The target was a GNAT family N-acetyltransferase from Carnobacteriaceae.

Target sequence: MEFVKKGNSFVYEVDGQLLGEITYAFVKDNVIDVNHTYVSETLRGQGIAKKLVDTVVAYAKEEQLKIIPTCPYVVALFEKDDVYQEIMFKQ

Starting nanobody, numbered sequentially along the chain: EVQLQASGGGLVQPGGSLRLSCAASGIVSNIVSMSWYRQAPGKQREVVATIYYRGIIIYQDSVEGRFTISRDMAKNTVYLQMNSLKPEDTAVYFCNARLFDPNGEQYWGQGTQVTVSS

In silico complex, binder last:
């Protein structure tokens, strides 16, 4: 499954149809607000949302960014799984 | 579904202070962040300060140390205390509220003019 970076989003498209997306915005030079996660109903239950999050987390690690989670899925995932604590922006 | 009422703008001399207020009403439980933006003549609207649902605060570099954003949770009101004002702070200031996904909705207050005379 390939996620393509389009601007400040990572997207999954099949036959021109958007099926998954995660979006962020810079709020400081080294801090991104991960503010949008979409997964098509046809793909729900396949772990696509977590794969999108892991993609943006890997990107943030590569670019030496920290994350403020603001969409509900990312907030819940970061609260549930301690592996994401290192990438979270701390005041 | 969210209404924002901004106030507190005015005319002030360089080095002076102003305090902006933004009261949120309506369905406010889904607000993820509240921000102050400003737009100077001939420039794009830019974010000045943001306060997030867990109390994280982000300032634009040019105002950090001079401006303070704060929140009164009981009144659903966000304030921007602007100290040491400079002519380059002259702009229309806008309050913004952003909601949690899935809608990603943003709501804007009416602008309030801040003018710092040189």
């Amino acid at each position: 499954m390939e996620f393509v970076k389009k601007g400040n989003s990572f997207v999954y498209e099949v036959d021109g149809q958007l099926l998954g997306e995660i979006t962020y915005a810079f709020v400081k030079d080294n801090v991104i607000d991960v503010n949008h996660t979409y997964v098509s109903e046809t793909l729900r239950g396949q772990g696509i949302a977590k794969k999108l999050v892991d993609t943006v987390v890997a990107y943030a690690k590569e670019e030496q960014l920290k994350i403020i989670p603001t969409c509900p899925y990312v907030v819940a995932l970061f609260e549930k799984d301690d592996v994401y604590q290192e990438i979270m922006f701390k005041q | 579904e969210v209404q924002l009422q901004a106030s507190g703008g005015g005319l002030v001399q360089p080095g002076g202070s102003l305090r902006l207020s933004c009261a949120a009403s309506g369905i406010v439980s889904n607000i993820v962040s509240m921000s102050w933006y400003r737009q100077a003549p001939g420039k794009q609207r830019e974010v000045v300060a943001t306060i997030y649902y867990r109390g994280i605060i982000i300032y634009q570099d040019s105002v950090e140390g001079r401006f303070t954003i704060s929140r009164d949770m009981a009144k659903n009101t966000v304030y921007l205390q602007m100290n040491s004002l400079k002519p380059e702070d002259t702009a229309v200031y806008f309050c913004n509220a952003r909601l949690f996904d899935p809608n990603g909705e943003q709501y804007w207050g009416q602008g309030t003019q801040v003018t710092v005379s040189s």

Nothing here was measured in a binding experiment: every structure and outcome is a computed prediction.

The first variant carried I58G, in the nanobody's CDR2. I58 had nestled among target residues V27, K28, I68 and F89. Predicted binding was far weaker, and the nanobody could no longer be placed on the target with confidence. Glycine has no side chain, so the edit probably emptied a largely hydrophobic patch and may also have loosened the backbone. The starting design remained the parent sequence, the best so far and the base for further edits.

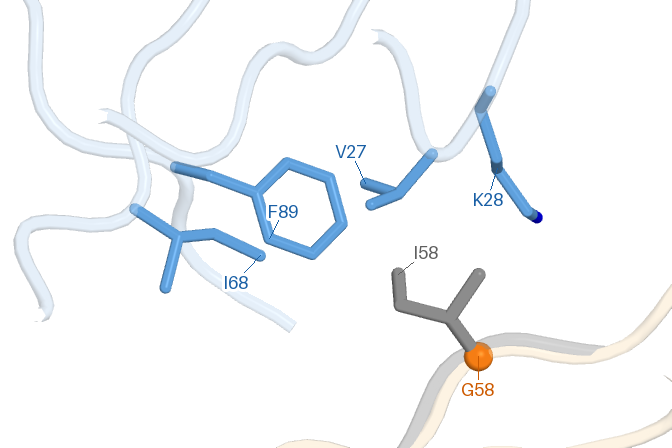
I58G laid onto the parent's pose, with the old side chain in gray, the new residue in orange and target residues V27, K28, I68 and F89 in blue. Only one of the repeated predictions is pictured each time, with dashes for its possible hydrogen bonds; the description keeps to bonds found in a majority of the models.

R54L replaced a CDR2 arginine that formed a salt bridge with the target's E79. This variant scored about level with the parent sequence and was not kept. The leucine only grazed target M88. Since giving up the charge cost so little, the salt bridge probably contributed little, as is common for ion pairs that compete with water.

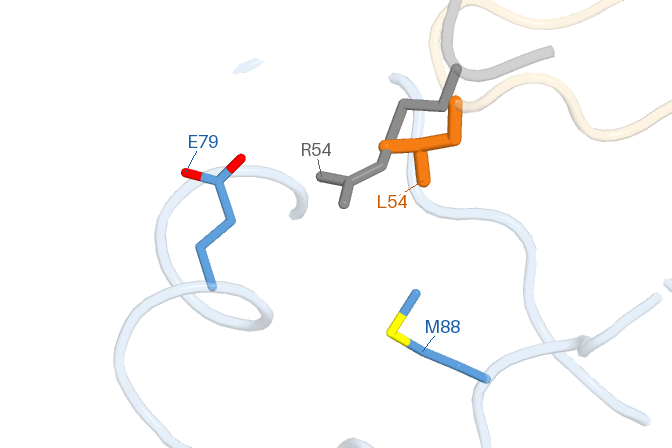
R54L beside target residues E79 and M88.

In CDR1, V32F put an aromatic ring in place of a valine that rested against target T70. The edit was predicted to destabilize the complex severely. No reliable binding mode emerged, which suggested that there was too little room beside T70 for a ring.

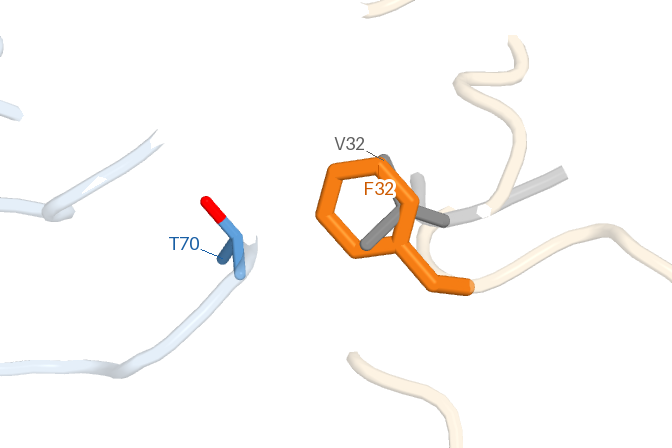
V32F beside target T70.

Next came I56T, at a CDR2 isoleucine that leaned on the target's F89. It scored far below the parent sequence, and the nanobody's position became uncertain. Threonine is branched like isoleucine but is smaller and carries a hydroxyl, probably a poor match for the nonpolar ring of F89.

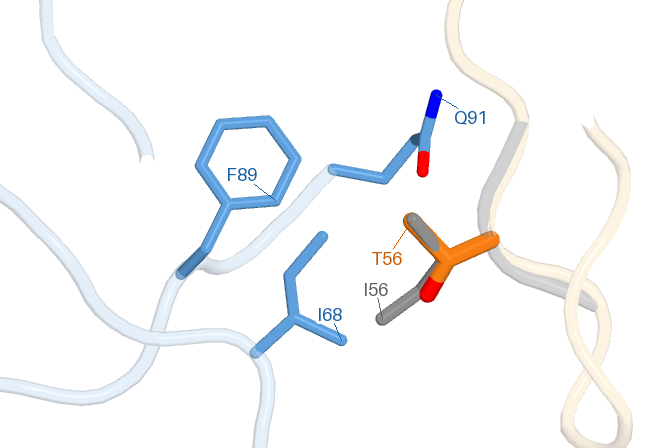
I56T laid onto the parent's pose, with target residues I68, F89 and Q91.

V32Q and R54K were made together, changing the valine against target T70 and the arginine paired with target E79. Predicted binding was weaker, with no dependable arrangement of the two proteins. Lysine preserved the charge at a position that had tolerated even leucine, so the longer, polar glutamine was the likelier cause, although neither edit was tested alone.

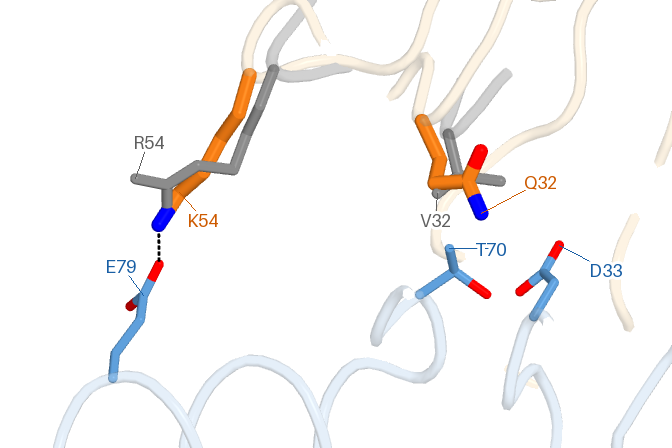
V32Q and R54K with target residues D33, T70 and E79.

Another pair combined I56V, at the contact with target F89, and F100L, at a CDR3 residue lying against target T70. Predicted binding was essentially unchanged, and the parent sequence stayed as it was. V56 still met F89 and also reached target Q91, while L100 sat against target C71, P72 and V75. Valine has nearly the shape of threonine, so the contrast with I56T suggested that polarity had been the problem there. The two edits here could, however, have offset each other.

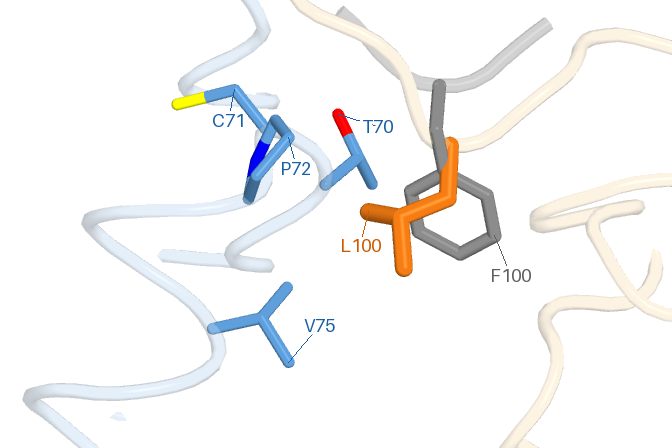
F100L with target residues T70, C71, P72 and V75.

Y52F removed the hydroxyl from a CDR2 tyrosine that hydrogen bonded to target D33 and lay against D33, I68 and T70. The variant fell far below the parent sequence and had no trustworthy pose. With the ring unchanged, the hydroxyl appeared to matter in this parent, perhaps through its bond to D33 or because a polar group suited that acidic neighborhood.

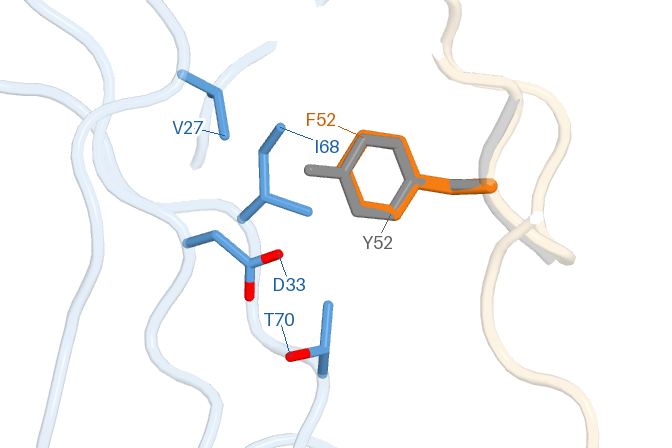
Y52F laid onto the parent's pose, with target residues V27, D33, I68 and T70.

Y52F was then paired with I57M, at a CDR2 residue whose backbone hydrogen bonded to target Q91. Again predicted binding was much weaker, and the placement was unresolved. Y52F was enough to account for this, so the result said little about methionine except that it offered no rescue.

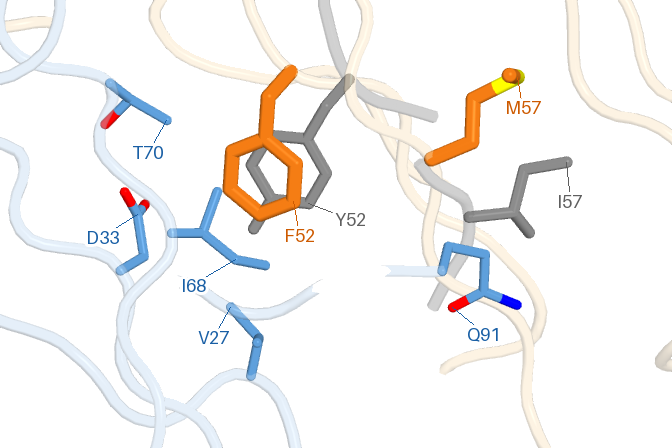
Y52F and I57M with target residues V27, D33, I68, T70 and Q91.

The following variant changed the same tyrosine with Y52H, and the isoleucine on target F89 with I56M. Together they were predicted to destabilize the complex greatly, leaving no credible contacts to inspect. Histidine can hydrogen bond but lacks tyrosine's reach, and methionine is hydrophobic but longer and more flexible than isoleucine. Either or both could have been responsible.

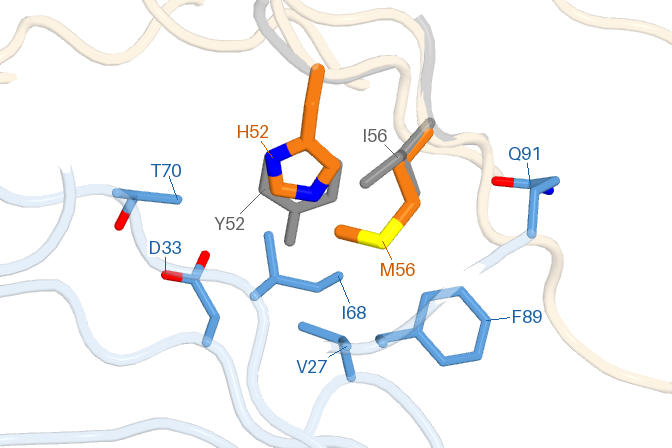
Y52H and I56M laid onto the parent's pose, with target residues including D33, I68, T70 and F89.

I56Y, made alone, swapped the isoleucine beside target F89 for an aromatic residue. This scored far below the parent sequence, and the nanobody found no convincing position. Aromatic rings often pair well, but tyrosine was probably too bulky here. Taken with the earlier variants, this pointed to a compact, nonpolar side chain at position 56.

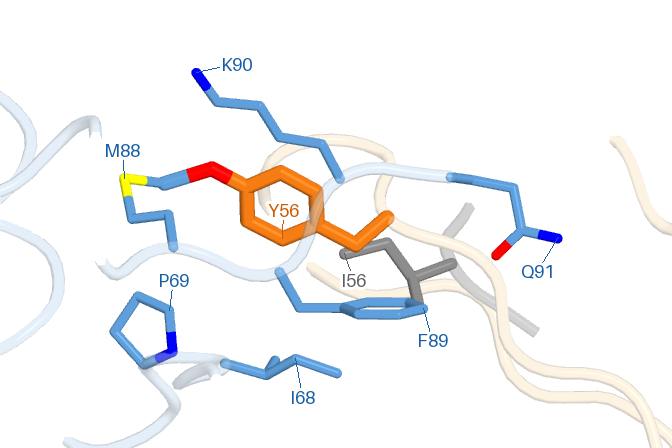
I56Y with target residues I68, P69, M88, F89, K90 and Q91.

Y53S shortened a CDR2 tyrosine that hydrogen bonded to the backbone of target P69. Predicted binding weakened, and the geometry of the complex was left in doubt. Serine also has a hydroxyl, but without the ring it probably could neither span the same distance nor cover as much surface.

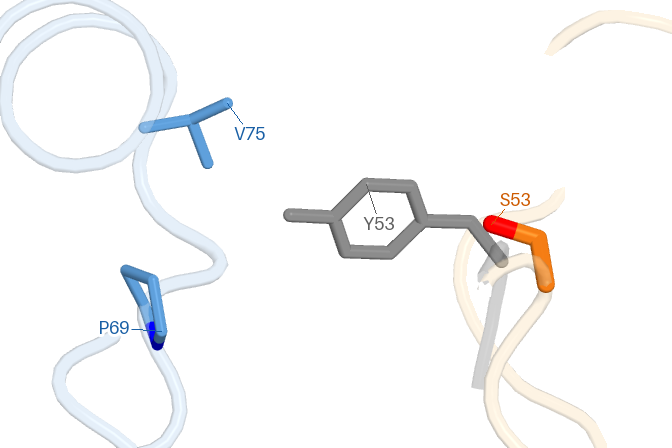
Y53S with target residues P69 and V75.

I57Y changed the residue whose main chain bonded to target Q91. The variant scored above the parent sequence and replaced it. Y57 kept the backbone hydrogen bond and also settled against Q91, while nanobody Y52 lost its packing against target D33. A backbone bond can survive a change of side chain, and the larger ring probably helped by adding contact around it.

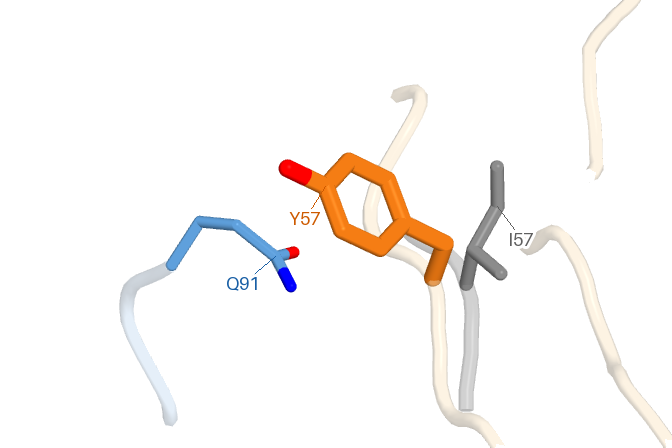
I57Y beside target Q91.

On this new parent, Y59I altered a CDR2 residue with a backbone hydrogen bond to target K28. The edit was predicted to stabilize the complex and was carried forward with I57Y. I59 retained the bond, and the neighboring framework residue Q60 gained a hydrogen bond to the backbone of target V27. The benefit may therefore have come from a small shift in how this stretch sat. Nanobody Y52 meanwhile lost its hydrogen bond to target D33, so that bond alone was an incomplete explanation for the earlier cost of Y52F.

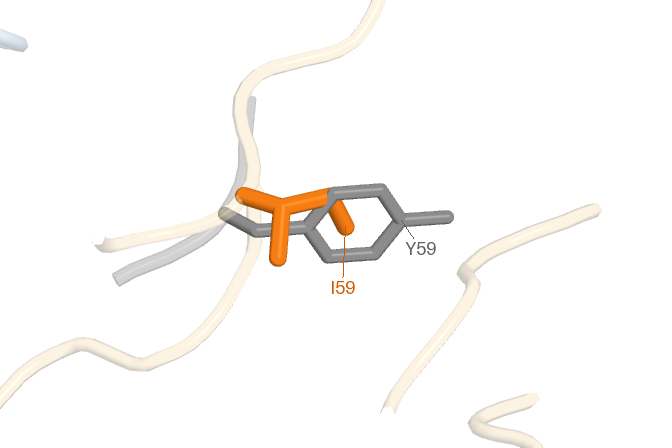
Y59I, with no target residue near enough to be drawn.

S33A in CDR1 and D101T in CDR3 came together, at positions that had no consistent contact with the target. Predicted binding was stronger, and both edits joined the parent sequence. A33 still made no steady contact, and T101 only brushed target C71 and P72. Next door, however, nanobody F100 now pressed against target C71, P72 and V75 as well as T70. The pair may have helped CDR3 settle onto this mostly nonpolar surface, though neither edit could be credited separately.

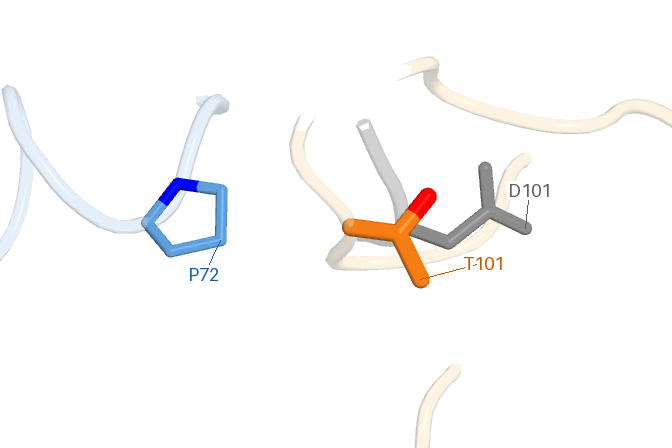
D101T beside target P72.

R98K exchanged one positive residue for another in CDR3, where the arginine made a salt bridge with target D33 and a hydrogen bond to T70. Predicted binding was far weaker. Lysine kept both interactions, but nanobody F100 came away from target T70 and C71, and nanobody P102 from target P72. Arginine's longer side chain and broad, flat tip may have held the loop in a shape that lysine could not support. Conserving the charge was not enough.

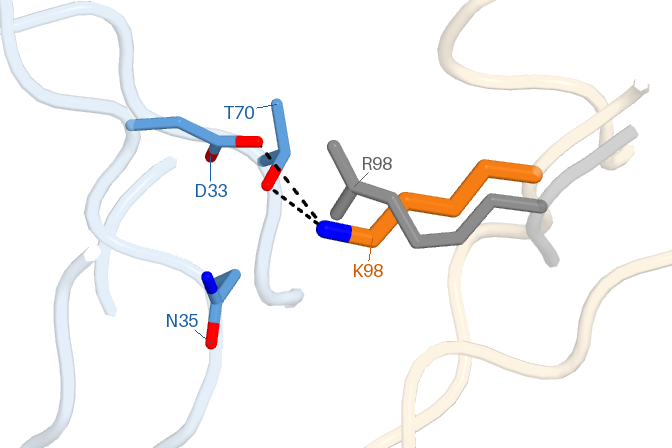
R98K with target residues D33, N35 and T70.

I58T returned to the isoleucine among target V27, K28, I68 and F89. It scored below the parent sequence. T58 kept its other neighbors but no longer reached I68. Elsewhere, nanobody Y53 parted from target V75, I56 parted from target I68, and I59 lost its backbone bond to target K28. Framework V47 gained contact with target V27, and Y52 recovered its bond and packing with target D33, but these did not make up the difference. As with glycine, the likely problem was too little hydrophobic bulk.

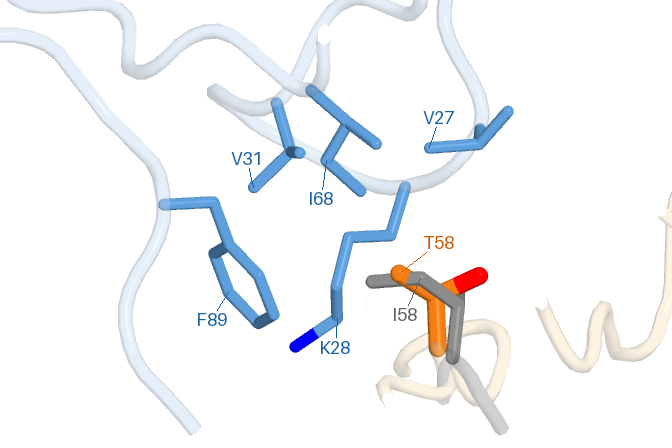
I58T with target residues V27, K28, V31, I68 and F89.

V32A was combined with P102A. The valine had touched target T70, while the CDR3 proline lay against target P72 and made a backbone hydrogen bond to H36. The pair was predicted to destabilize the complex and was dropped. A32 scarcely reached T70, A102 kept the backbone bond but lost P72, and nanobody F100 lost target C71. Both edits trimmed nonpolar contact, and removing proline may also have relaxed the loop, but their shares of the loss could not be separated.

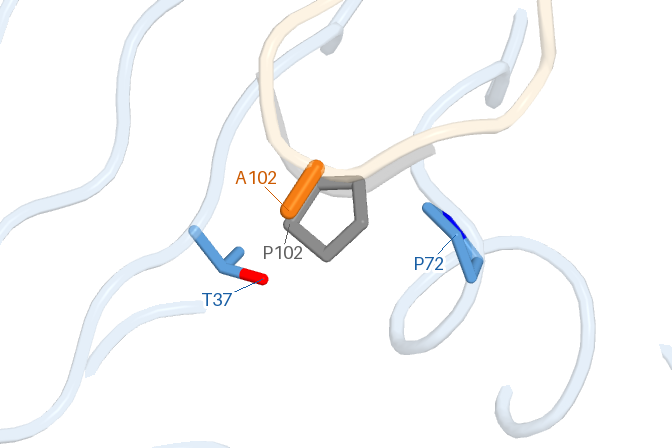
P102A with target residues T37 and P72.

The best design overall carried S33A, I57Y, Y59I and D101T. It scored far above the starting nanobody, and its interface was predicted with confidence.

Final sequence: EVQLQASGGGLVQPGGSLRLSCAASGIVSNIVAMSWYRQAPGKQREVVATIYYRGIYIIQDSVEGRFTISRDMAKNTVYLQMNSLKPEDTAVYFCNARLFTPNGEQYWGQGTQVTVSS

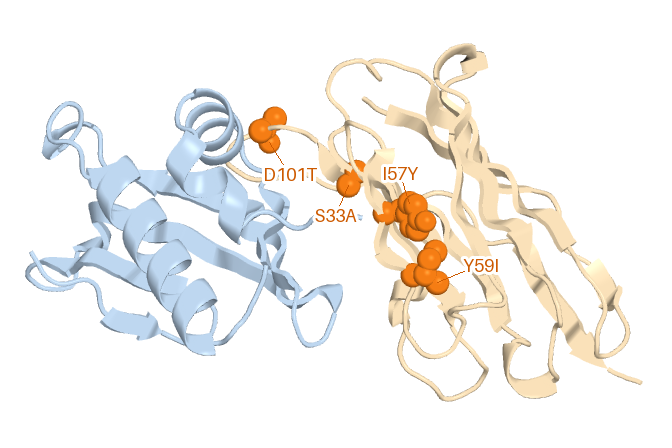
The whole final complex, with the target in pale blue, the nanobody in pale orange and the side chains that differ from the start as orange spheres.

Against this target, the predictions favored a binder that covered the hydrophobic surface of V27, I68 and F89 with branched, nonpolar CDR2 side chains. Isoleucine did best at nanobody position 58, where glycine and threonine both weakened predicted binding. Position 56 suited isoleucine, and possibly valine, but neither polar threonine nor bulky tyrosine. The nanobody's Y52, against target I68 and T70, and Y53, reaching target P69 and V75, were best left as tyrosines.

Around target T70 to V75, the predictions favored valine at nanobody position 32, arginine at 98, a hydrophobic residue at 100 and probably proline at 102. A large ring at 32 and lysine at 98 were edits to avoid. Charged contacts differed in value: nanobody R54 could give up its salt bridge to target E79 at little predicted cost, while those from framework D61 and E64 to target K28 went untested.

The predicted gains came from beside the main contacts, with tyrosine at nanobody position 57, isoleucine at 59, and alanine at 33 together with threonine at 101. The favored approach was to keep the central side chains and the backbone hydrogen bonds to target K28 and Q91, and to vary the side chains around them.